Antibody variants against NrdH-redoxin

This site on NrdH-redoxin from Verrucomicrobiota mixes a glutamate-rich helix with nonpolar side chains on a nearby strand and helix. An antibody has to cover the greasy parts while compensating charged groups for the water they lose.

Target sequence: MYQPEKVKLYVKPVCGWCRQAEHWLKSQGIEFETVDVMENPEAFEEMERISGQTLAPVIEVDGQVLADFGARELVVFWEGLGRGK

Starting antibody Fv: VH: EVQLVQSGAEVKKPGASVKVSCKASGYTFLTYYIHWVRQAPGQGLEWIGGIYPITGKTKYRQKFQGRVTMTADTSTSTVYMELSSLRSEDTAVYYCARREVYRLGPGGFETEEVWGQGTLVTVSS VL: DVQVTQSPSSLSASVGDRVTITCRSSQSASGYYTIIRLSWYLHKPGKAPQLLIYEASNRTSGVPDRFSGSGSGTDFTLTISSLQPEDFATYYCMQRSDLIWTFGQGTKVEIK

HC and LC mark heavy- and light-chain residues, numbered sequentially along each chain, and unprefixed residues belong to the target. Structures and binding changes alike were computed, not measured. Each design was built from and compared with the best so far, called the reference.

1. Per the model, histidine in place of HC Tyr27 probably left recognition of the target intact. In CDR-H1, the tyrosine had rested against Gly80 and Arg83, whereas histidine only grazed Gly84, suggesting that this packing mattered little. The starting design remained the reference.

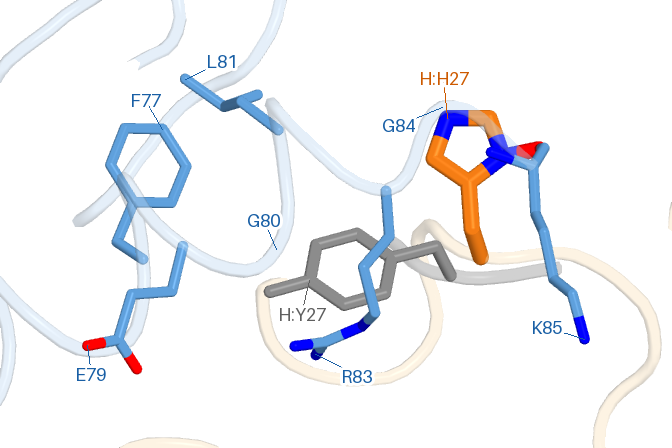
Histidine (orange) in place of HC Tyr27 (gray), with target Gly80, Arg83 and Gly84 (blue). These views use one predicted model apiece and draw its polar contacts as dashes; a bond that most other predictions lack is treated as absent in the text.

2. With aspartate in place of HC Pro106, predicted binding appeared enhanced. Neither residue made lasting contact with the target from this CDR-H3 position, so the contacts did not explain the gain. The substitution was carried forward.

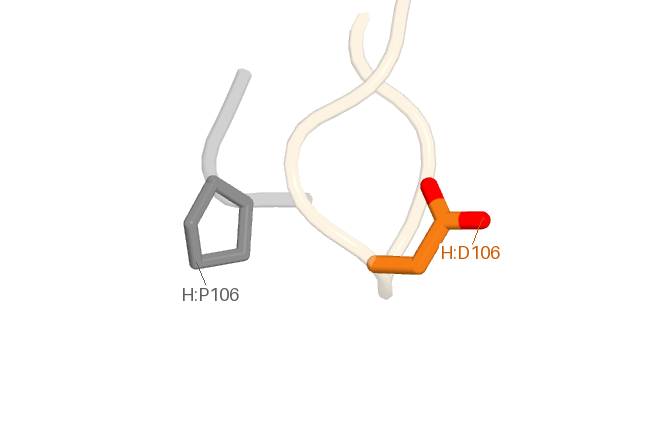
Aspartate in place of HC Pro106, with the old binder laid onto the new pose.

3. With asparagine in place of HC Ile54, the modelled target was engaged far worse than by the reference. This CDR-H2 isoleucine had covered Leu66, Glu73, Val76 and Phe77. Asparagine reached only Leu66, the pose shifted, and HC Thr31 lost Phe77. A polar amide probably suited this largely hydrophobic patch poorly.

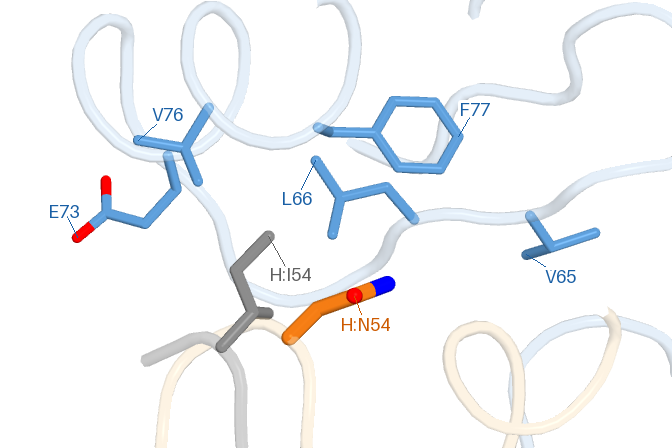
Asparagine in place of HC Ile54, with target Leu66, Glu73, Val76 and Phe77.

4. The variant with valine in place of HC Thr55 and isoleucine in place of LC Thr34 was predicted to bind far less avidly. HC Thr55 had touched Glu73 from CDR-H2, while LC Thr34 in CDR-L1 had hydrogen-bonded to Glu45. Losing either hydroxyl could have mattered, but no reliable pose emerged.

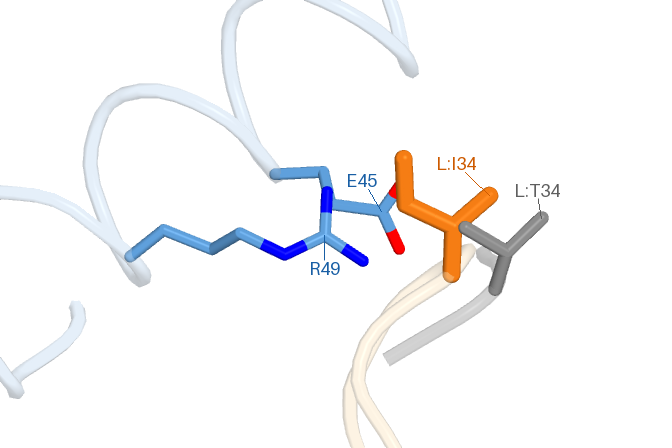
Isoleucine in place of LC Thr34, laid onto the earlier pose, with target Glu45 and Arg49.

5. There was reason to expect much weaker binding with proline in place of HC Tyr52 and glutamate in place of HC Thr55. The CDR-H2 tyrosine had lain against Leu66 and Ala67, hydrogen-bonding to the latter's backbone. The new pose was uncertain, but proline cannot supply that bond, and glutamate may have repelled Glu73.

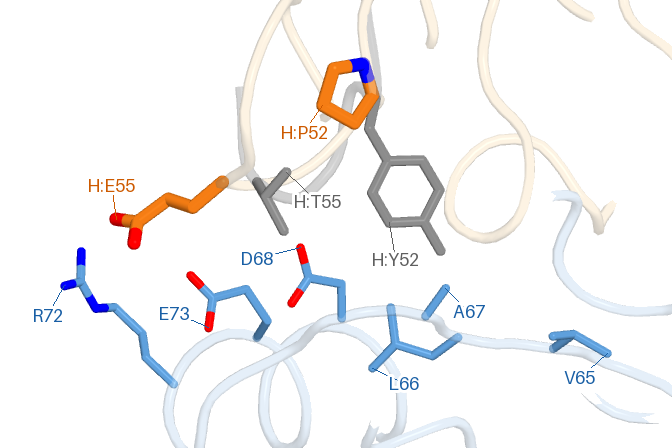
Proline and glutamate in place of HC Tyr52 and HC Thr55, laid onto the earlier pose, with target Leu66, Ala67 and Glu73.

6. Per the model, isoleucine in place of HC Tyr52 and lysine in place of LC Ile35 probably impaired recognition severely. The former removed the tyrosine that bonded to Ala67. The latter put a positive charge where CDR-L1 had nestled against Glu45, Glu48 and Arg49. Either could have been responsible, and the complex could not be placed with confidence.

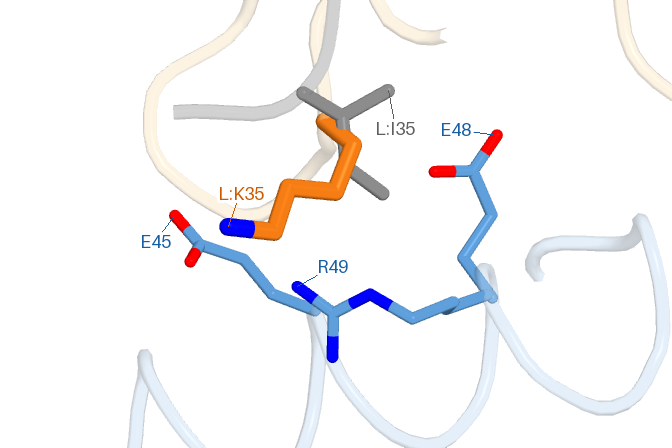
Lysine in place of LC Ile35, with target Glu45, Glu48 and Arg49.

7. With serine in place of HC Thr55 and arginine in place of HC Tyr102, computed binding appeared enhanced. Serine kept a hydroxyl and the contact with Glu73, while neither residue at HC 102 in CDR-H3 held on to the target. The source of the gain was unclear, and both substitutions joined the reference.

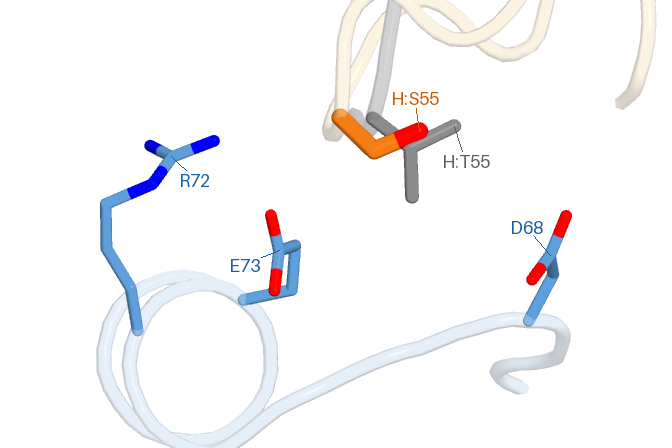
Serine in place of HC Thr55, with target Asp68, Arg72 and Glu73.

8. With arginine in place of HC Lys57 and tyrosine in place of LC Asp98, predicted engagement was worse than the reference's. Arginine preserved the CDR-H2 salt bridge to Asp68. In CDR-L3, tyrosine exchanged hydrogen bonds with Thr54 for packing against Gln53 and Leu55, a plausible but unisolated cause of the decline.

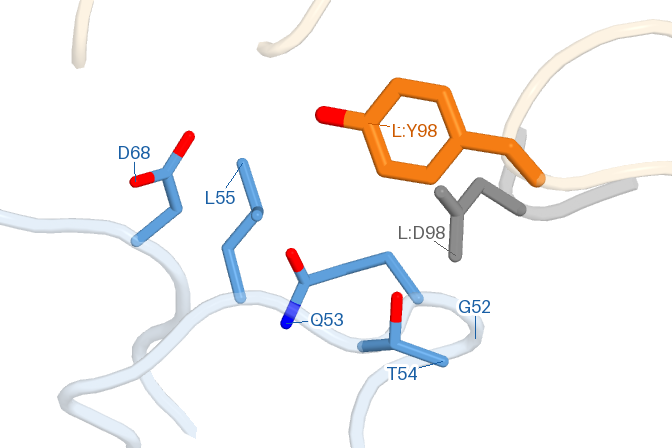
Tyrosine in place of LC Asp98, with target Gln53, Thr54 and Leu55.

9. The variant with lysine in place of LC Tyr33 was predicted to bind about as well as the reference. The CDR-L1 ring had covered Pro41, Glu42 and Glu45. Lysine still touched Pro41 and Glu45 and formed salt bridges with Glu42 and Glu45, perhaps an even trade of ring packing for charge pairing. Tyrosine stayed.

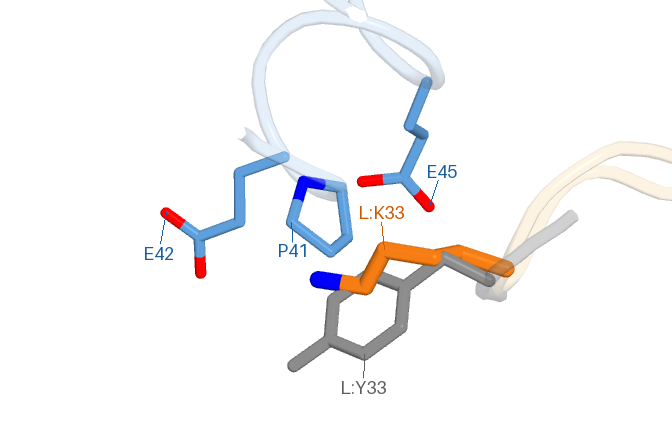
Lysine in place of LC Tyr33, with target Pro41, Glu42 and Glu45.

10. There was reason to expect much weaker binding with aspartate in place of HC Ser55 and tryptophan in place of LC Tyr33. No dependable pose was found. Aspartate may have repelled Glu73, which serine had touched, or the larger ring may have fitted poorly against Pro41, Glu42 and Glu45.

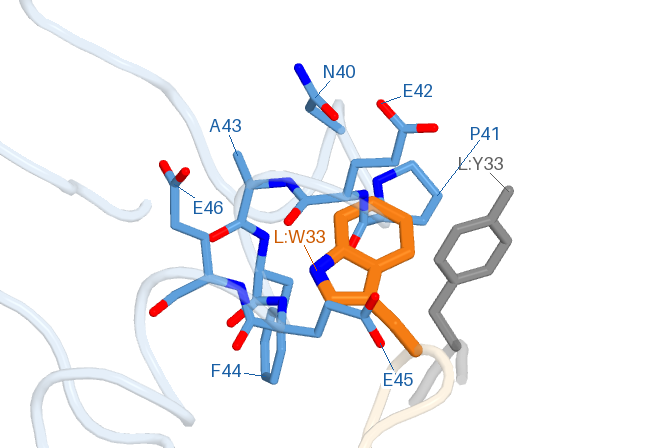
Tryptophan in place of LC Tyr33, laid onto the earlier pose, with target Pro41, Glu42 and Glu45.

11. Per the model, tyrosine in place of HC Phe109 and asparagine in place of LC Arg37 probably impaired recognition. The CDR-H3 ring stayed against Arg49 and Ile50, but its packing with Glu46 became a hydrogen bond. In CDR-L1, the salt bridge to Glu48 also became a hydrogen bond. The effects could not be separated.

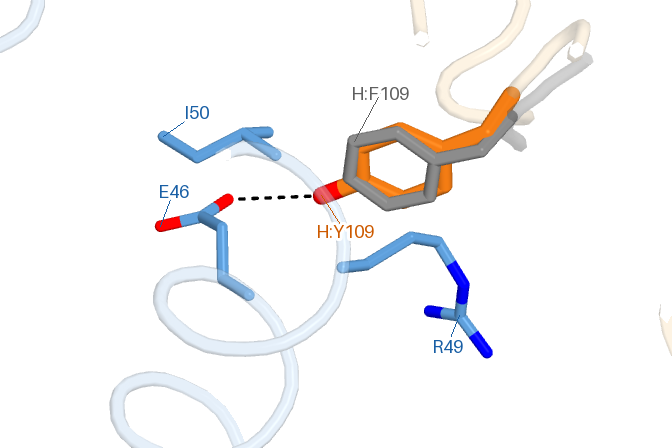
Tyrosine in place of HC Phe109, with target Glu46, Arg49 and Ile50.

12. With leucine in place of HC Ile54 and arginine in place of HC Ser55, modelled binding appeared greatly diminished. Leucine kept Glu73 and Val76 but lost Leu66 and Phe77. Arginine retained Glu73, reached Trp17 and formed a salt bridge with Asp68. These additions may not have made up for poorer coverage of the hydrophobic patch.

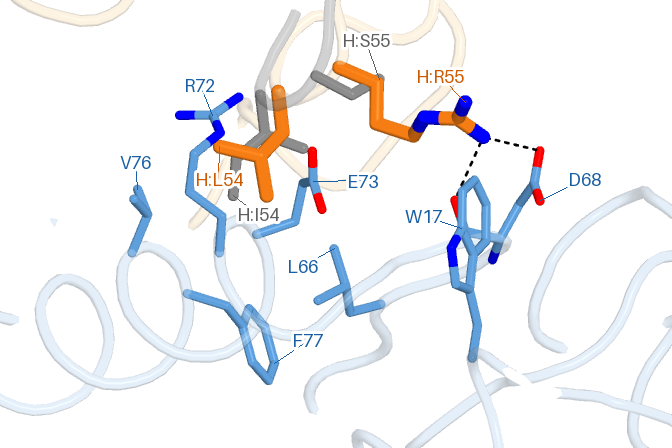
Leucine and arginine in place of HC Ile54 and HC Ser55, with target Trp17, Leu66, Asp68 and Phe77.

13. With serine in place of LC Ile35, the modelled target was engaged about as well as by the reference. Serine gave up packing against Glu48 and Arg49 but added a hydrogen bond to Glu45. LC Arg37 lost its salt bridge, while LC Tyr32 gained contacts with Glu45 and Glu48, possibly compensating. Isoleucine was retained.

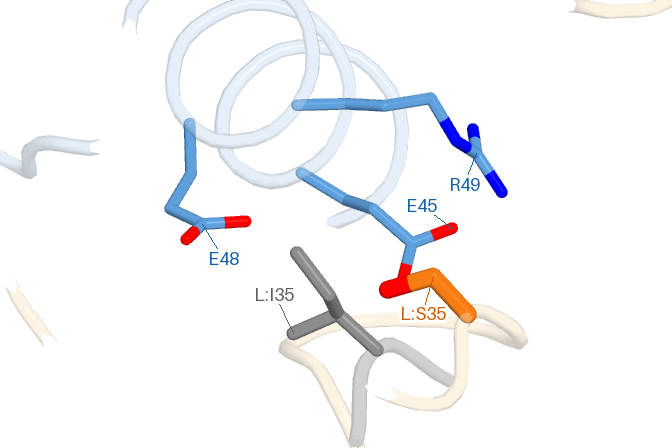
Serine in place of LC Ile35, with target Glu45, Glu48 and Arg49.

14. The variant with asparagine in place of HC Thr28 and tryptophan in place of HC Tyr33 was predicted to bind more avidly. Neither CDR-H1 position made persistent target contact before or after. The benefit may have been indirect, since LC Tyr32 and LC Tyr33 gained backbone hydrogen bonds to Glu45, although other CDR-L1 contacts disappeared. Both substitutions were kept.

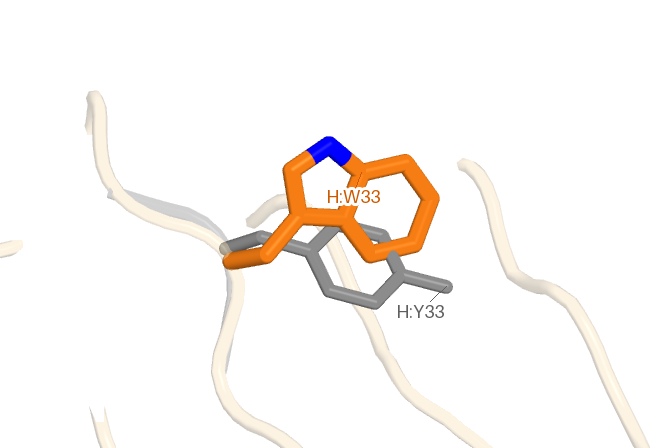
Tryptophan in place of HC Tyr33.

15. There was reason to expect weaker binding with tyrosine in place of HC Arg103. This CDR-H3 arginine had formed salt bridges with Glu46 and Glu60 and hydrogen-bonded to Tyr10. Tyrosine settled against Glu46, Arg49 and Ile50 and hydrogen-bonded to Arg49, but a neutral ring apparently could not replace the charge pairing.

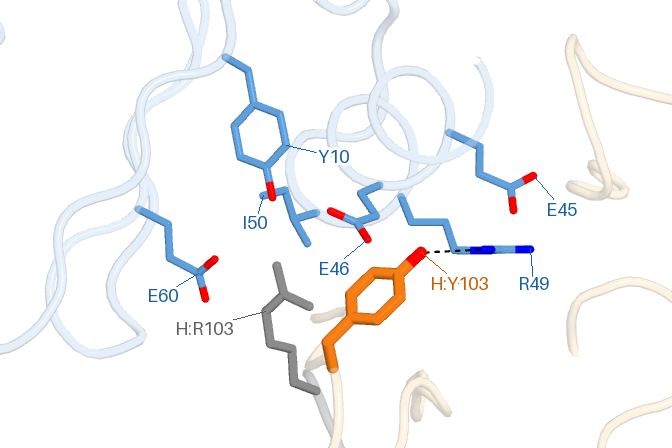
Tyrosine in place of HC Arg103, with target Tyr10, Glu46, Arg49 and Glu60.

16. Per the model, isoleucine in place of HC Leu30 and asparagine in place of LC Ile35 probably impaired recognition severely. The CDR-H1 position only brushed Val76 either way. Asparagine traded packing against Glu48 for a hydrogen bond, and LC Arg37 lost its salt bridge there. Design 13 had tolerated similar losses, so these contacts did not readily explain the drop.

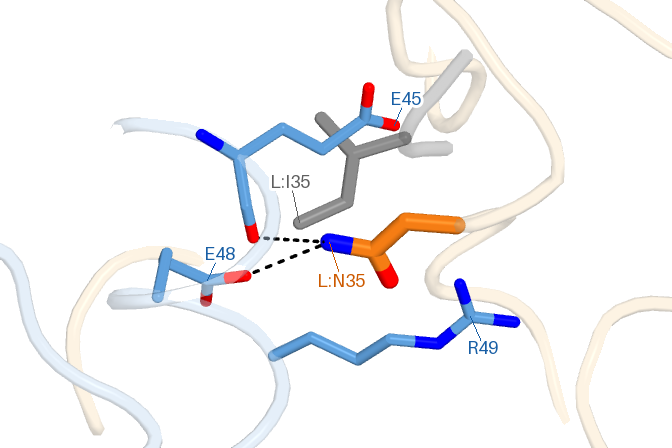
Asparagine in place of LC Ile35, with target Glu45, Glu48 and Arg49.

17. With threonine in place of both HC Trp33 and LC Ile36, predicted binding appeared greatly diminished. Neither position, in CDR-H1 and CDR-L1 respectively, touched the target consistently before or after. However, HC Tyr52 lost Leu66 and its bond to the Ala67 backbone, bonding to Gln53 instead. One or both replaced residues may have braced the binding loops.

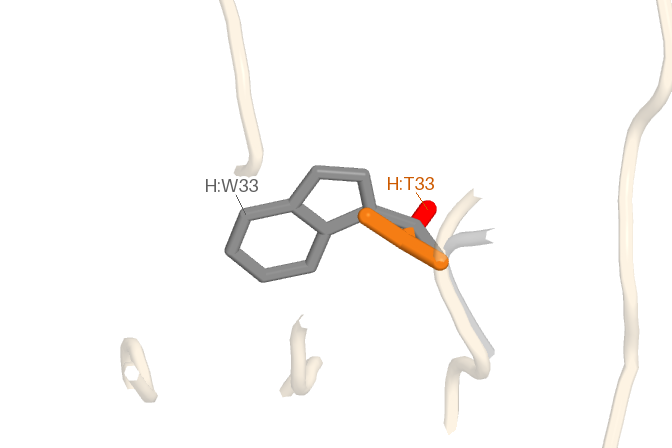
Threonine in place of HC Trp33.

Design 14 was the best overall, with a confidently modelled interface and far better predicted binding than the start. It carried HC Asn28, HC Trp33, HC Ser55, HC Arg102 and HC Asp106.

Final sequence: VH: EVQLVQSGAEVKKPGASVKVSCKASGYNFLTYWIHWVRQAPGQGLEWIGGIYPISGKTKYRQKFQGRVTMTADTSTSTVYMELSSLRSEDTAVYYCARREVRRLGDGGFETEEVWGQGTLVTVSS VL: DVQVTQSPSSLSASVGDRVTITCRSSQSASGYYTIIRLSWYLHKPGKAPQLLIYEASNRTSGVPDRFSGSGSGTDFTLTISSLQPEDFATYYCMQRSDLIWTFGQGTKVEIK

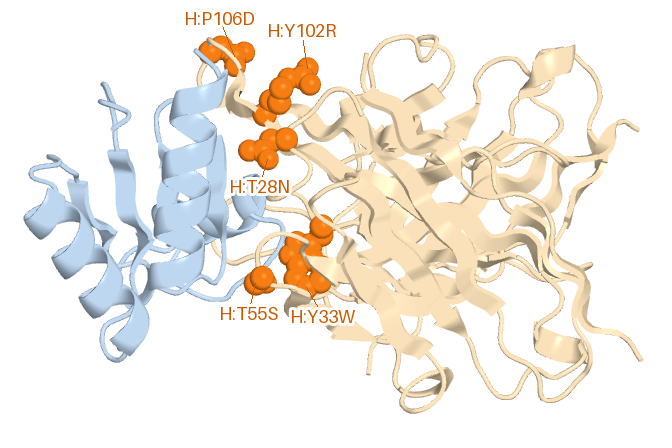
The final complex, with the target pale blue, the binder pale orange and side chains that differ from the start as orange spheres.

For this target, the predictions favored isoleucine at HC 54 against Leu66, Val76 and Phe77, and arginine at HC 103 pairing with Glu46 and Glu60. Paired substitutions gave less direct support to tyrosine at HC 52 for the Ala67 backbone, a small hydroxyl-bearing residue at HC 55 beside Glu73, phenylalanine at HC 109 over Arg49 and Ile50, and aspartate at LC 98 for Thr54. CDR-L1 held Glu45 largely through its backbone, and it tolerated lysine at LC 33 or serine at LC 35. Residues without direct contact also counted, most clearly HC Asp106.

The predictions disfavored a polar amide on the hydrophobic patch and a neutral ring at HC 103. With the caveat that each came alongside another substitution, they also argued against acidic residues, valine or arginine at HC 55, and lysine or asparagine at LC 35.